Student: What is the target?

Tutor: Ribosomal RNA small subunit methyltransferase J from Hornefia, possibly just one domain of it. The site combines its N-terminal strand with nearby helices and loops.

Student: Here is the target sequence: MVLRFGRQGLCLEVGGQSLRGDFTKLLPRLRPSALRRETLVRAARFRRTCGRYETCNETGDLDVSAPGKPAEGDCGRSMFPQLTAVDATAGLGEDSLLLAAMGFHVQLCEYNPVIAALLRDALRRAAEIPELEEIAGRMRLIEGDSRTLLRELVEPPDLILLDPMFPERRKNSLSKKKLQLLQRLEQPCEDESGLLRAALDAGPRKIVIKRPVRGDFLAGCRPGYSITGKLIRYDCLVLPEHERMNRGECNHVEHE

And the starting 64-residue minibinder: KRLAPASVTEEGDLWVYKLYDVDDPDDKTGPWTLKLNKYNFDYETIGDNVEDLELDIPVDLPKQ

In silico complex, binder last:
């Protein structure tokens, strides 16, 4: 395998196949109506109520004082805290771009230094593209083990996105052997329970877990609800406020 | 300009590639440089009018 420097940025070359980070391919999906229909966006949305964000129901209903439709003059965007997210398995950052387009400030975690290099190059190029500049400005890549990075967070994020498996990709019968090398680069998490524990201990409001539509629950943990797209199911764990407060601040609620 | 590596030196955590214009291959004294981090592959190019770069860096899969 080689990292190739070229006209269109950094590429990974494997047996005549190339892999490149390129956020411009996502531009059609970033249009407001298309973005609203994204299954991930529906899973990641928080319902706004006066003065704070709350998790949406299982449908991600946007029509009832939805986060994307603030009441004019009542609960304006400037009156709410800025939402934060952690993408624990960023890969080439496509899911993180959708979250950033929603308005999240996203920390992207990527362990593999080659994938992180491709992602960093894609972010650098996106920052120079007017349609992507603001969205890319909400994204920050941190190379490392997401379990460690989650443990080191100063404040609980609002959302954690977990994708403990390699992205499902359409098999190409002519290139299966060559694509297997790329899949080794994007190895699945060997410690699913540890990843979920680190995410729970970070104390987010919601954990969104990316699964195959017919896949088992991560670490056998039943979600509060799921939102199912064509090929991907998003299992959503909603954490109680008291667990979040015990994690980040005071654990003496019963004493007081 | 289309550039290719003329030489490489090591400066701490960096590989520093001196680059040359492929259309003027006898002149290796051009202003172009690529600094590449050996561990995370972050890089910076220095020099004007860089349109393309002909540089391949071998990488191995980490063993798991």
């Amino acid at each position: 395998m080689v990292l190739r420097f070229g006209r269109q940025g950094l590429c990974l070359e494997v047996g005549g196949q190339s892999l490149r980070g390129d956020f411009t391919k996502l531009l059609p999906r970033l249009r407001p109506s298309a973005l609203r229909r994204e299954t991930l966006v529906r899973a990641a949305r928080f319902r706004r109520t006066c003065g704070r964000y709350e998790t949406c129901n299982e449908t991600g209903d946007l029509d009832v004082s939805a986060p994307g439709k603030p009441a004019e003059g009542d609960c304006g965007r400037s009156m709410f805290p800025q939402l934060t997210a952690v993408d624990a398995t960023a890969g080439l950052g496509e899911d993180s771009l959708l979250l950033a387009a929603m308005g999240f400030h996203v920390q992207l975690c990527e362990y593999n230094p080659v994938i992180a290099a491709l992602l960093r190059d894609a972010l650098r190029r996106a920052a120079e593209i007017p349609e992507l500049e603001e969205i890319a400005g909400r994204m920050r890549l941190i190379e490392g083990d997401s379990r460690t990075l989650l443990r080191e967070l100063v404040e609980p994020p609002d959302l954690i996105l977990l994708d403990p498996m390699f992205p499902e990709r359409r098999k190409n019968s002519l290139s299966k052997k060559k694509l297997q090398l790329l899949q080794r680069l994007e190895q699945p998490c060997e410690d699913e329970s540890g990843l979920l524990r680190a995410a729970l201990d970070a104390g987010p409001r919601k954990i969104v877990i990316k699964r195959p539509v017919r896949g088992d629950f991560l670490a056998g943990c039943r979600p509060g609800y799921s939102i199912t797209g064509k090929l991907i199911r998003y299992d959503c764990l909603v954490l109680p406020e008291h667990e979040r407060m015990n994690r980040g601040e005071c654990n003496h609620v019963e004493h007081e | 300009k289309r550039l290719a590596p003329a030489s490489v030196t090591e400066e701490g955590d960096l590989w520093v590639y001196k680059l040359y214009d492929v259309d003027d291959p006898d002149d290796k004294t051009g202003p172009w440089t690529l600094k590449l981090n050996k561990y995370n592959f972050d890089y910076e190019t220095i020099g004007d009018n860089v349109e393309d770069l002909e540089l391949d860096i071998p990488v191995d899969l980490p063993k798991q």

Tutor: All structures and outcomes here are computed, so every verdict on binding is a prediction, not a measurement.

Student: The first round changes the binder with N40F, E54M and V59I. What happens?

Tutor: Predicted affinity decreases. In the starting design, loop residue Asn40 makes a backbone hydrogen bond to the target's Arg120. On the binder's fifth strand, Glu54 grazes target Phe5, while Val59 pairs with target Met1 and packs against Met1, Val2 and Leu3. The variant has no reliable pose, so the cause is unclear.

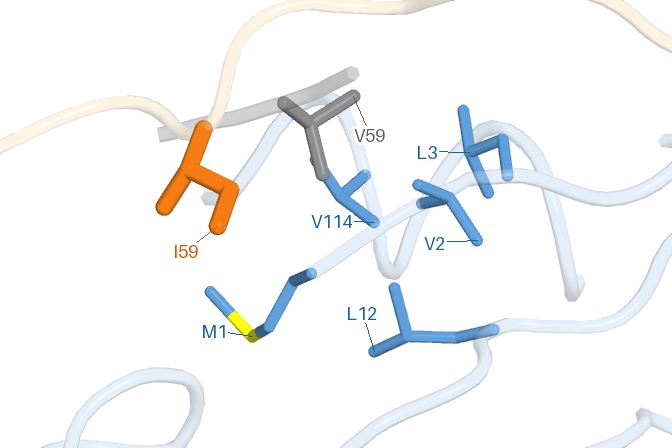
V59I overlaid on the starting pose near target Met1, Val2 and Leu3, with the old side chain gray, the new orange and target residues blue. Throughout, dashed lines are the polar contacts of just the one model drawn; the discussion ignores those that don't recur across predictions.

Student: What about L36Y, F41M and L55M?

Tutor: This is a poorer predicted binder, and its placement is uncertain. The incumbent's Phe41, on strand four, rests against target Leu3, Pro113 and Val114. Its Leu55 packs on target Phe5, which Leu36 on strand three only brushes. Flexible methionines may fill these hydrophobic spaces less well.

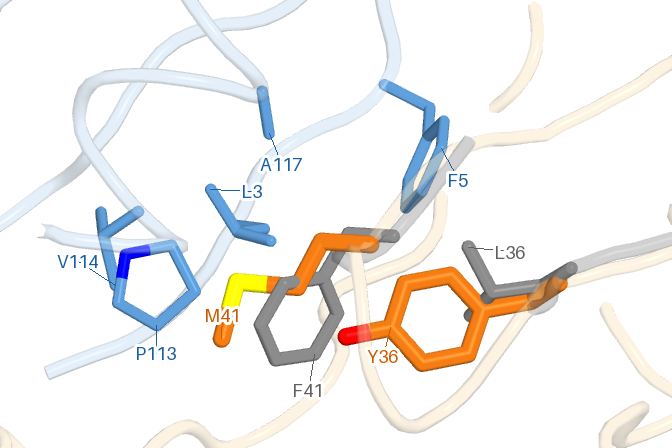
F41M and L36Y near target Leu3, Phe5, Pro113 and Val114.

Student: And Y39M, L53I and D56I?

Tutor: Predicted binding is reduced, with no dependable pose. Binder Tyr39, in a loop, skims target Pro113. On strand five, Leu53 packs against target Phe5 and Asp56 forms a salt bridge with target Arg4. Isoleucine cannot supply that charge, which may contribute.

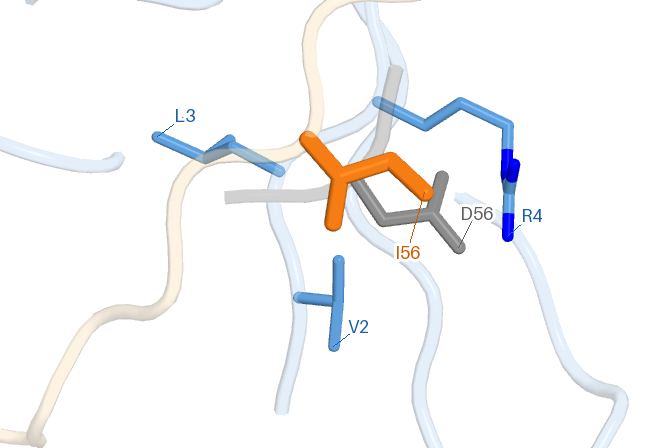
D56I beside target Val2, Leu3 and Arg4.

Student: How do N40Y, D56Y and Q64I fare?

Tutor: The modelled interface deteriorates. The new contacts are uncertain, but tyrosine also removes the charge facing target Arg4. The binder loses Asn40 as well, along with its terminal Gln64, which scarcely reaches target Gln187.

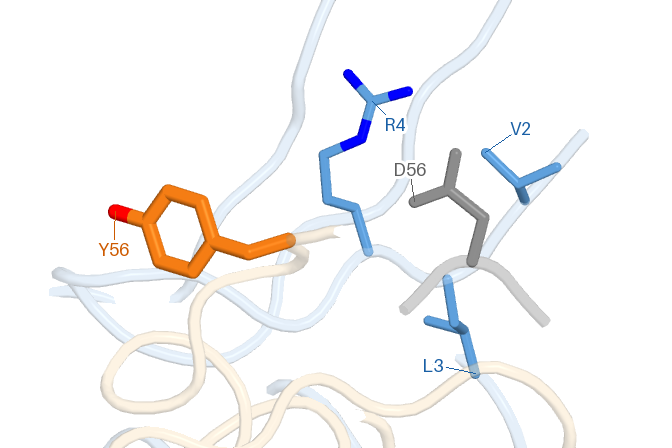
D56Y overlaid on the starting pose beside target Val2 and Arg4.

Student: Next come D56V, I57P and V59I.

Tutor: Expect a weaker binder, with no convincing pose. The incumbent's Ile57, on strand five, hydrogen-bonds backbone to backbone with target Leu3 and packs on Phe5. Proline lacks an amide hydrogen and could disrupt that pairing, while Val56 gives up the salt bridge.

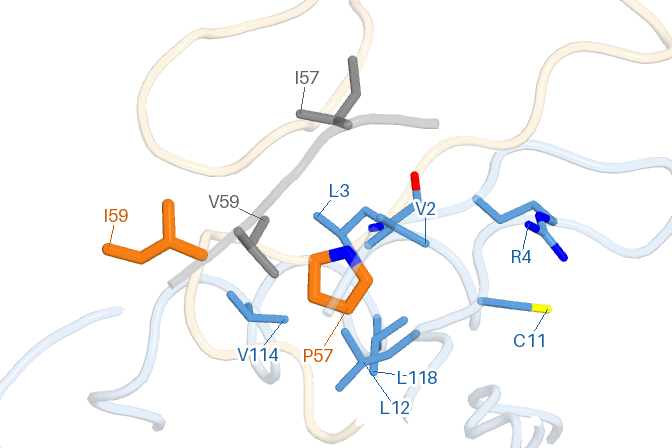
V59I and I57P overlaid on the starting pose near target Val2, Leu3 and Leu12.

Student: What do E51P, V59I and L61E do?

Tutor: Predicted affinity increases, and this becomes the incumbent. Loop residue Leu61 packed against target Met1 and Arg184. Glu61 keeps the Met1 contact and adds a salt bridge to Arg184, a plausible source of the gain. Ile59 still pairs with target Met1 and packs on Met1 and Leu3, while loop residue Pro51 only grazes target Gly6 and Arg7. The gain comes despite binder Asp52 losing its hydrogen bond to target Arg7, and Leu53 its packing on Phe5.

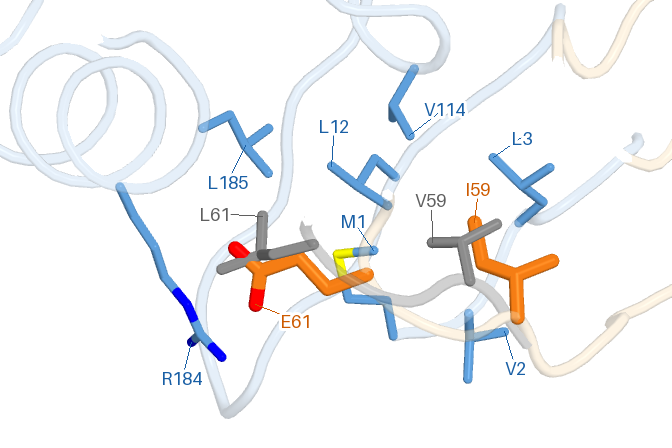
V59I and L61E near target Met1, Leu3 and Arg184.

Student: From there, what about L36K, F41T and I59M?

Tutor: Predicted binding is greatly reduced, and the pose is unresolved. Threonine is probably too small to cover the patch at target Leu3, Pro113 and Val114 as Phe41 does. Lys36 also brings charge near target Phe5, and Met59 replaces a branched side chain suited to strands.

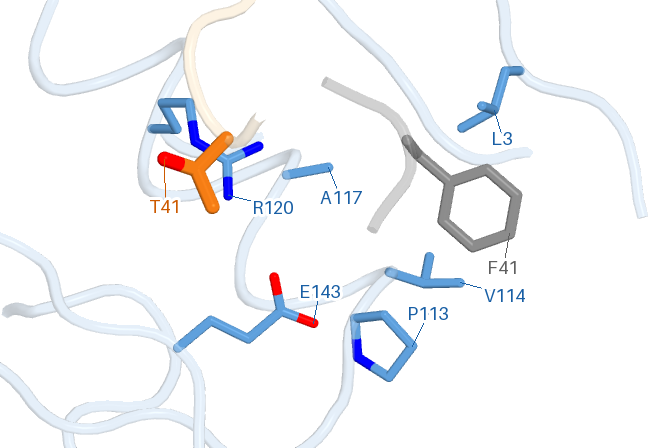
F41T overlaid on the incumbent's pose near target Leu3, Pro113 and Val114.

Student: And E44R, L55G and E61L?

Tutor: The modelled interface deteriorates sharply, leaving no trustworthy pose. Binder Glu44, on strand four, has no steady target contact to lose. But Gly55 has no side chain to pack on target Phe5, and Leu61 cannot form the bridge to Arg184. Either could matter.

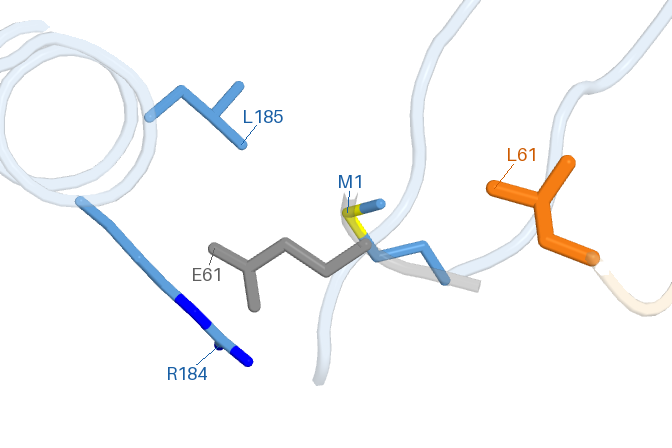
E61L overlaid on the incumbent's pose near target Met1, Arg184 and Leu185.

Student: How about Y39W, I57M and E61Q?

Tutor: That is a much poorer predicted binder, of uncertain placement. Gln61 keeps glutamate's shape without its charge for target Arg184. However, the binder also swaps Ile57, against target Phe5, and enlarges Tyr39, which skims Pro113 and Glu143, so charge is not isolated.

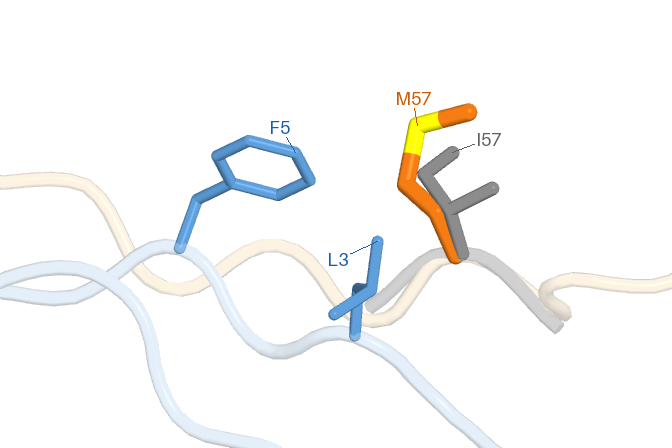
I57M beside target Leu3 and Phe5.

Student: What follows from D42L, D52E and D56W?

Tutor: Predicted affinity decreases steeply, and no pose is credible. In the incumbent these aspartates all bridge to target arginines: Asp42 on strand four to Arg120, loop residue Asp52 to Arg7, and Asp56 to Arg4. Removing two charges and lengthening the third side chain probably spoils that match.

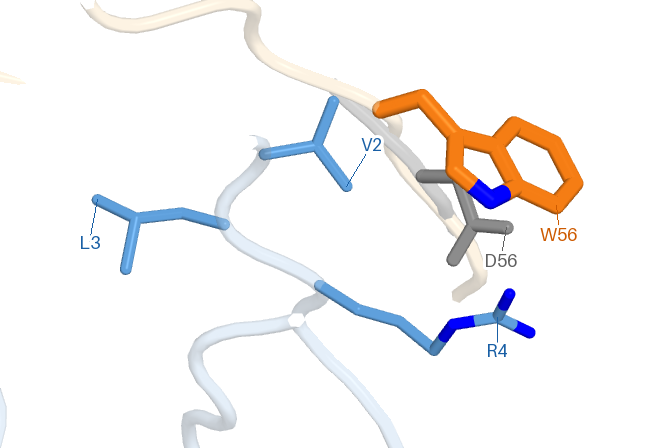
D56W beside target Val2, Leu3 and Arg4.

Student: And L34M, E54D and I57Y?

Tutor: This is expected to be a far weaker binder. The incumbent's Leu34, on strand three, and Ile57 both pack against target Phe5, which Glu54 grazes. Tyrosine might crowd that cluster, but without a reliable pose this is conjecture.

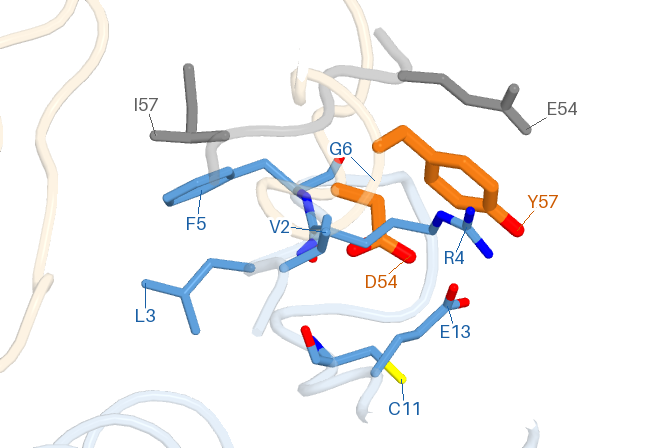
I57Y and E54D overlaid on the incumbent's pose near target Leu3, Arg4 and Phe5.

Student: What about T45I, L53V and L55F?

Tutor: The modelled interface improves greatly, giving a new incumbent. Like the leucine before it, Phe55 pairs its backbone with target Phe5 and packs against it, and a ring may fit that aromatic neighbour better. Val53 touches the target only lightly, as Leu53 did, and position 45 on strand four still has no steady contact. Binder Glu54 now packs on target Arg4. No one change can claim the gain.

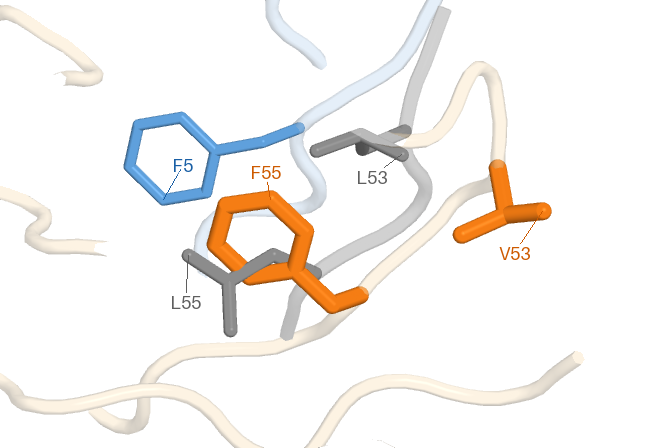
L55F and L53V around target Phe5.

Student: Then N40Y, D56L and E61V?

Tutor: Predicted binding is strongly reduced. Leu56 still packs on target Val2 and Arg4, and Val61 touches Met1, Val114 and Leu185, but both salt bridges are gone. Tyr40 trades the hydrogen bond to target Arg120 for packing on Glu143. Binder Asp42 also loses its bridge to target Arg124, and Pro62 its contact with Val114. Apparently the new packing and a fresh bridge from binder Glu54 to Arg4 cannot compensate.

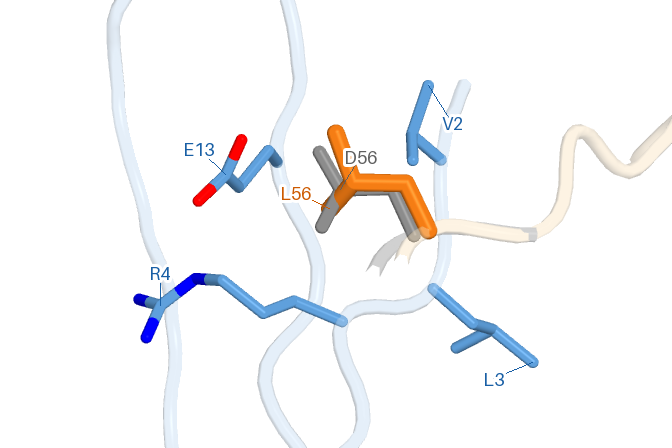
D56L beside target Val2 and Arg4.

Student: How do N40V, D42S and F55L turn out?

Tutor: Predicted affinity decreases markedly. Val40 keeps the backbone bond to target Arg120 and adds packing on Glu143. Ser42, however, makes no steady contact where aspartate bridged target Arg120 and Arg124. Leu55 still meets target Phe5, but binder Glu54 no longer packs on Arg4. The lost bridges and the lost ring are both plausible causes.

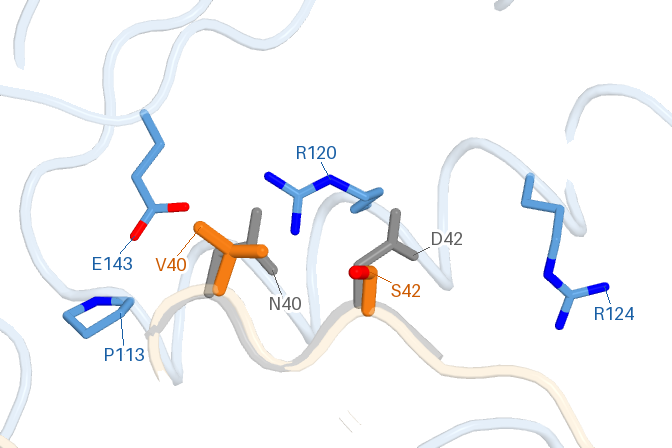
N40V and D42S near target Arg120, Arg124 and Glu143.

Student: And F41W, D52M and I59V?

Tutor: The result is a poorer predicted binder. Trp41 leaves target Pro113 but adds Met1, Leu12 and Ala117, binder Leu36 reaches target Leu3, and Val59 keeps isoleucine's contacts. Yet Met52 touches target Arg7 without a salt bridge, and binder Asp42 loses its bridge to Arg120. Those losses may outweigh the broader packing.

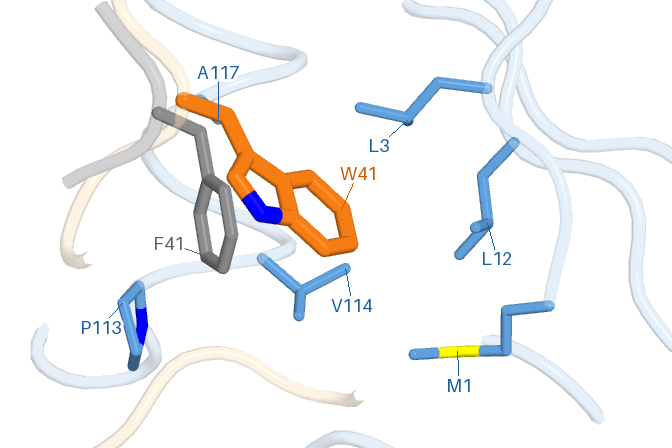
F41W among target Met1, Leu3, Leu12, Val114 and Ala117.

Student: What about L36Y, E54W and I57V?

Tutor: The modelled interface deteriorates badly. Tyr36 now packs on target Phe5, Trp54 spreads from Arg4 onto Phe5 and Gly6, and Val57 keeps isoleucine's contacts. But binder Phe55 loses its packing on Phe5, and Pro62 shifts from target Pro113 and Val114 to Leu185. The added rings may displace a better fit, despite extra contacts from binder Phe41 and Ile59.

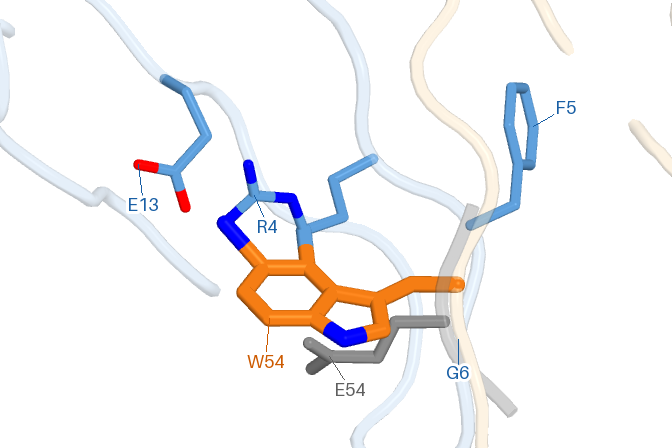
E54W near target Arg4, Phe5 and Gly6.

Student: And D23A, D26E and D60T?

Tutor: Predicted binding is improved, and these changes are kept. All lie in binder loops. Only Asp60 even grazed the target, at Met1, and no replacement makes steady contact. Binder Ile45 now packs on target Phe5, but Asp52 and Glu54 lose packing on target Arg7 and Arg4, and binder Arg2 comes near the like-charged Arg4. The contacts do not clearly explain the gain.

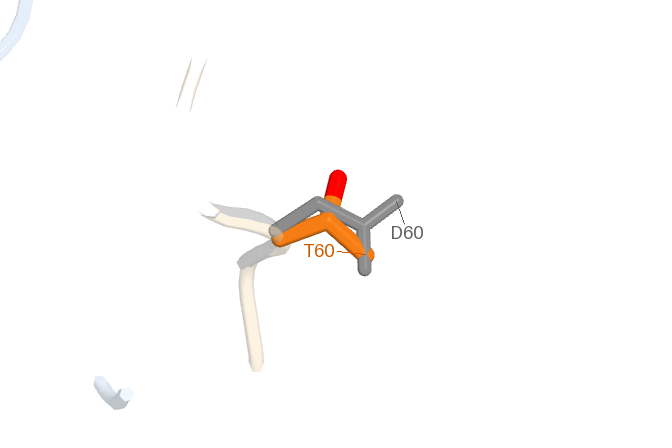
D60T, with no target residue close enough to be drawn.

Student: Which design is best overall?

Tutor: This latest incumbent, a far better predicted binder than the start, with a confidently modelled interface. It carries E51P, V59I, L61E, T45I, L53V, L55F, D23A, D26E and D60T.

Its sequence is: KRLAPASVTEEGDLWVYKLYDVADPEDKTGPWTLKLNKYNFDYEIIGDNVPDVEFDIPITEPKQ

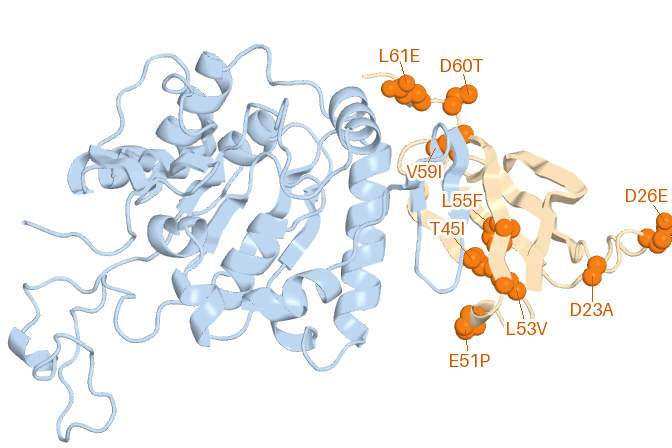
The final complex, with the target pale blue, the binder pale orange and side chains that differ from the start as orange spheres.

Student: So what does this target want from a binder?

Tutor: The predictions favor a strand whose Phe55, Ile57 and Ile59 pair with target Phe5, Leu3 and Met1. Binder Leu34, Tyr43, Ile45, Phe55 and Ile57 surround target Phe5 with hydrophobic side chains, and Tyr43 also hydrogen-bonds to target Asp121. Binder Phe41 and Pro62 cover the patch at target Pro113 and Val114.

Around that core, they favor acids facing the target's arginines: Asp42 for Arg120 and Arg124, Asp52 for Arg7, Asp56 for Arg4 and Glu61 for Arg184. They disfavor trading those charges for hydrophobic contact, putting proline or glycine in the pairing strand, replacing Phe41, and adding rings at binder positions 36 and 54. Since changes always come in threes, each single-position preference remains an inference.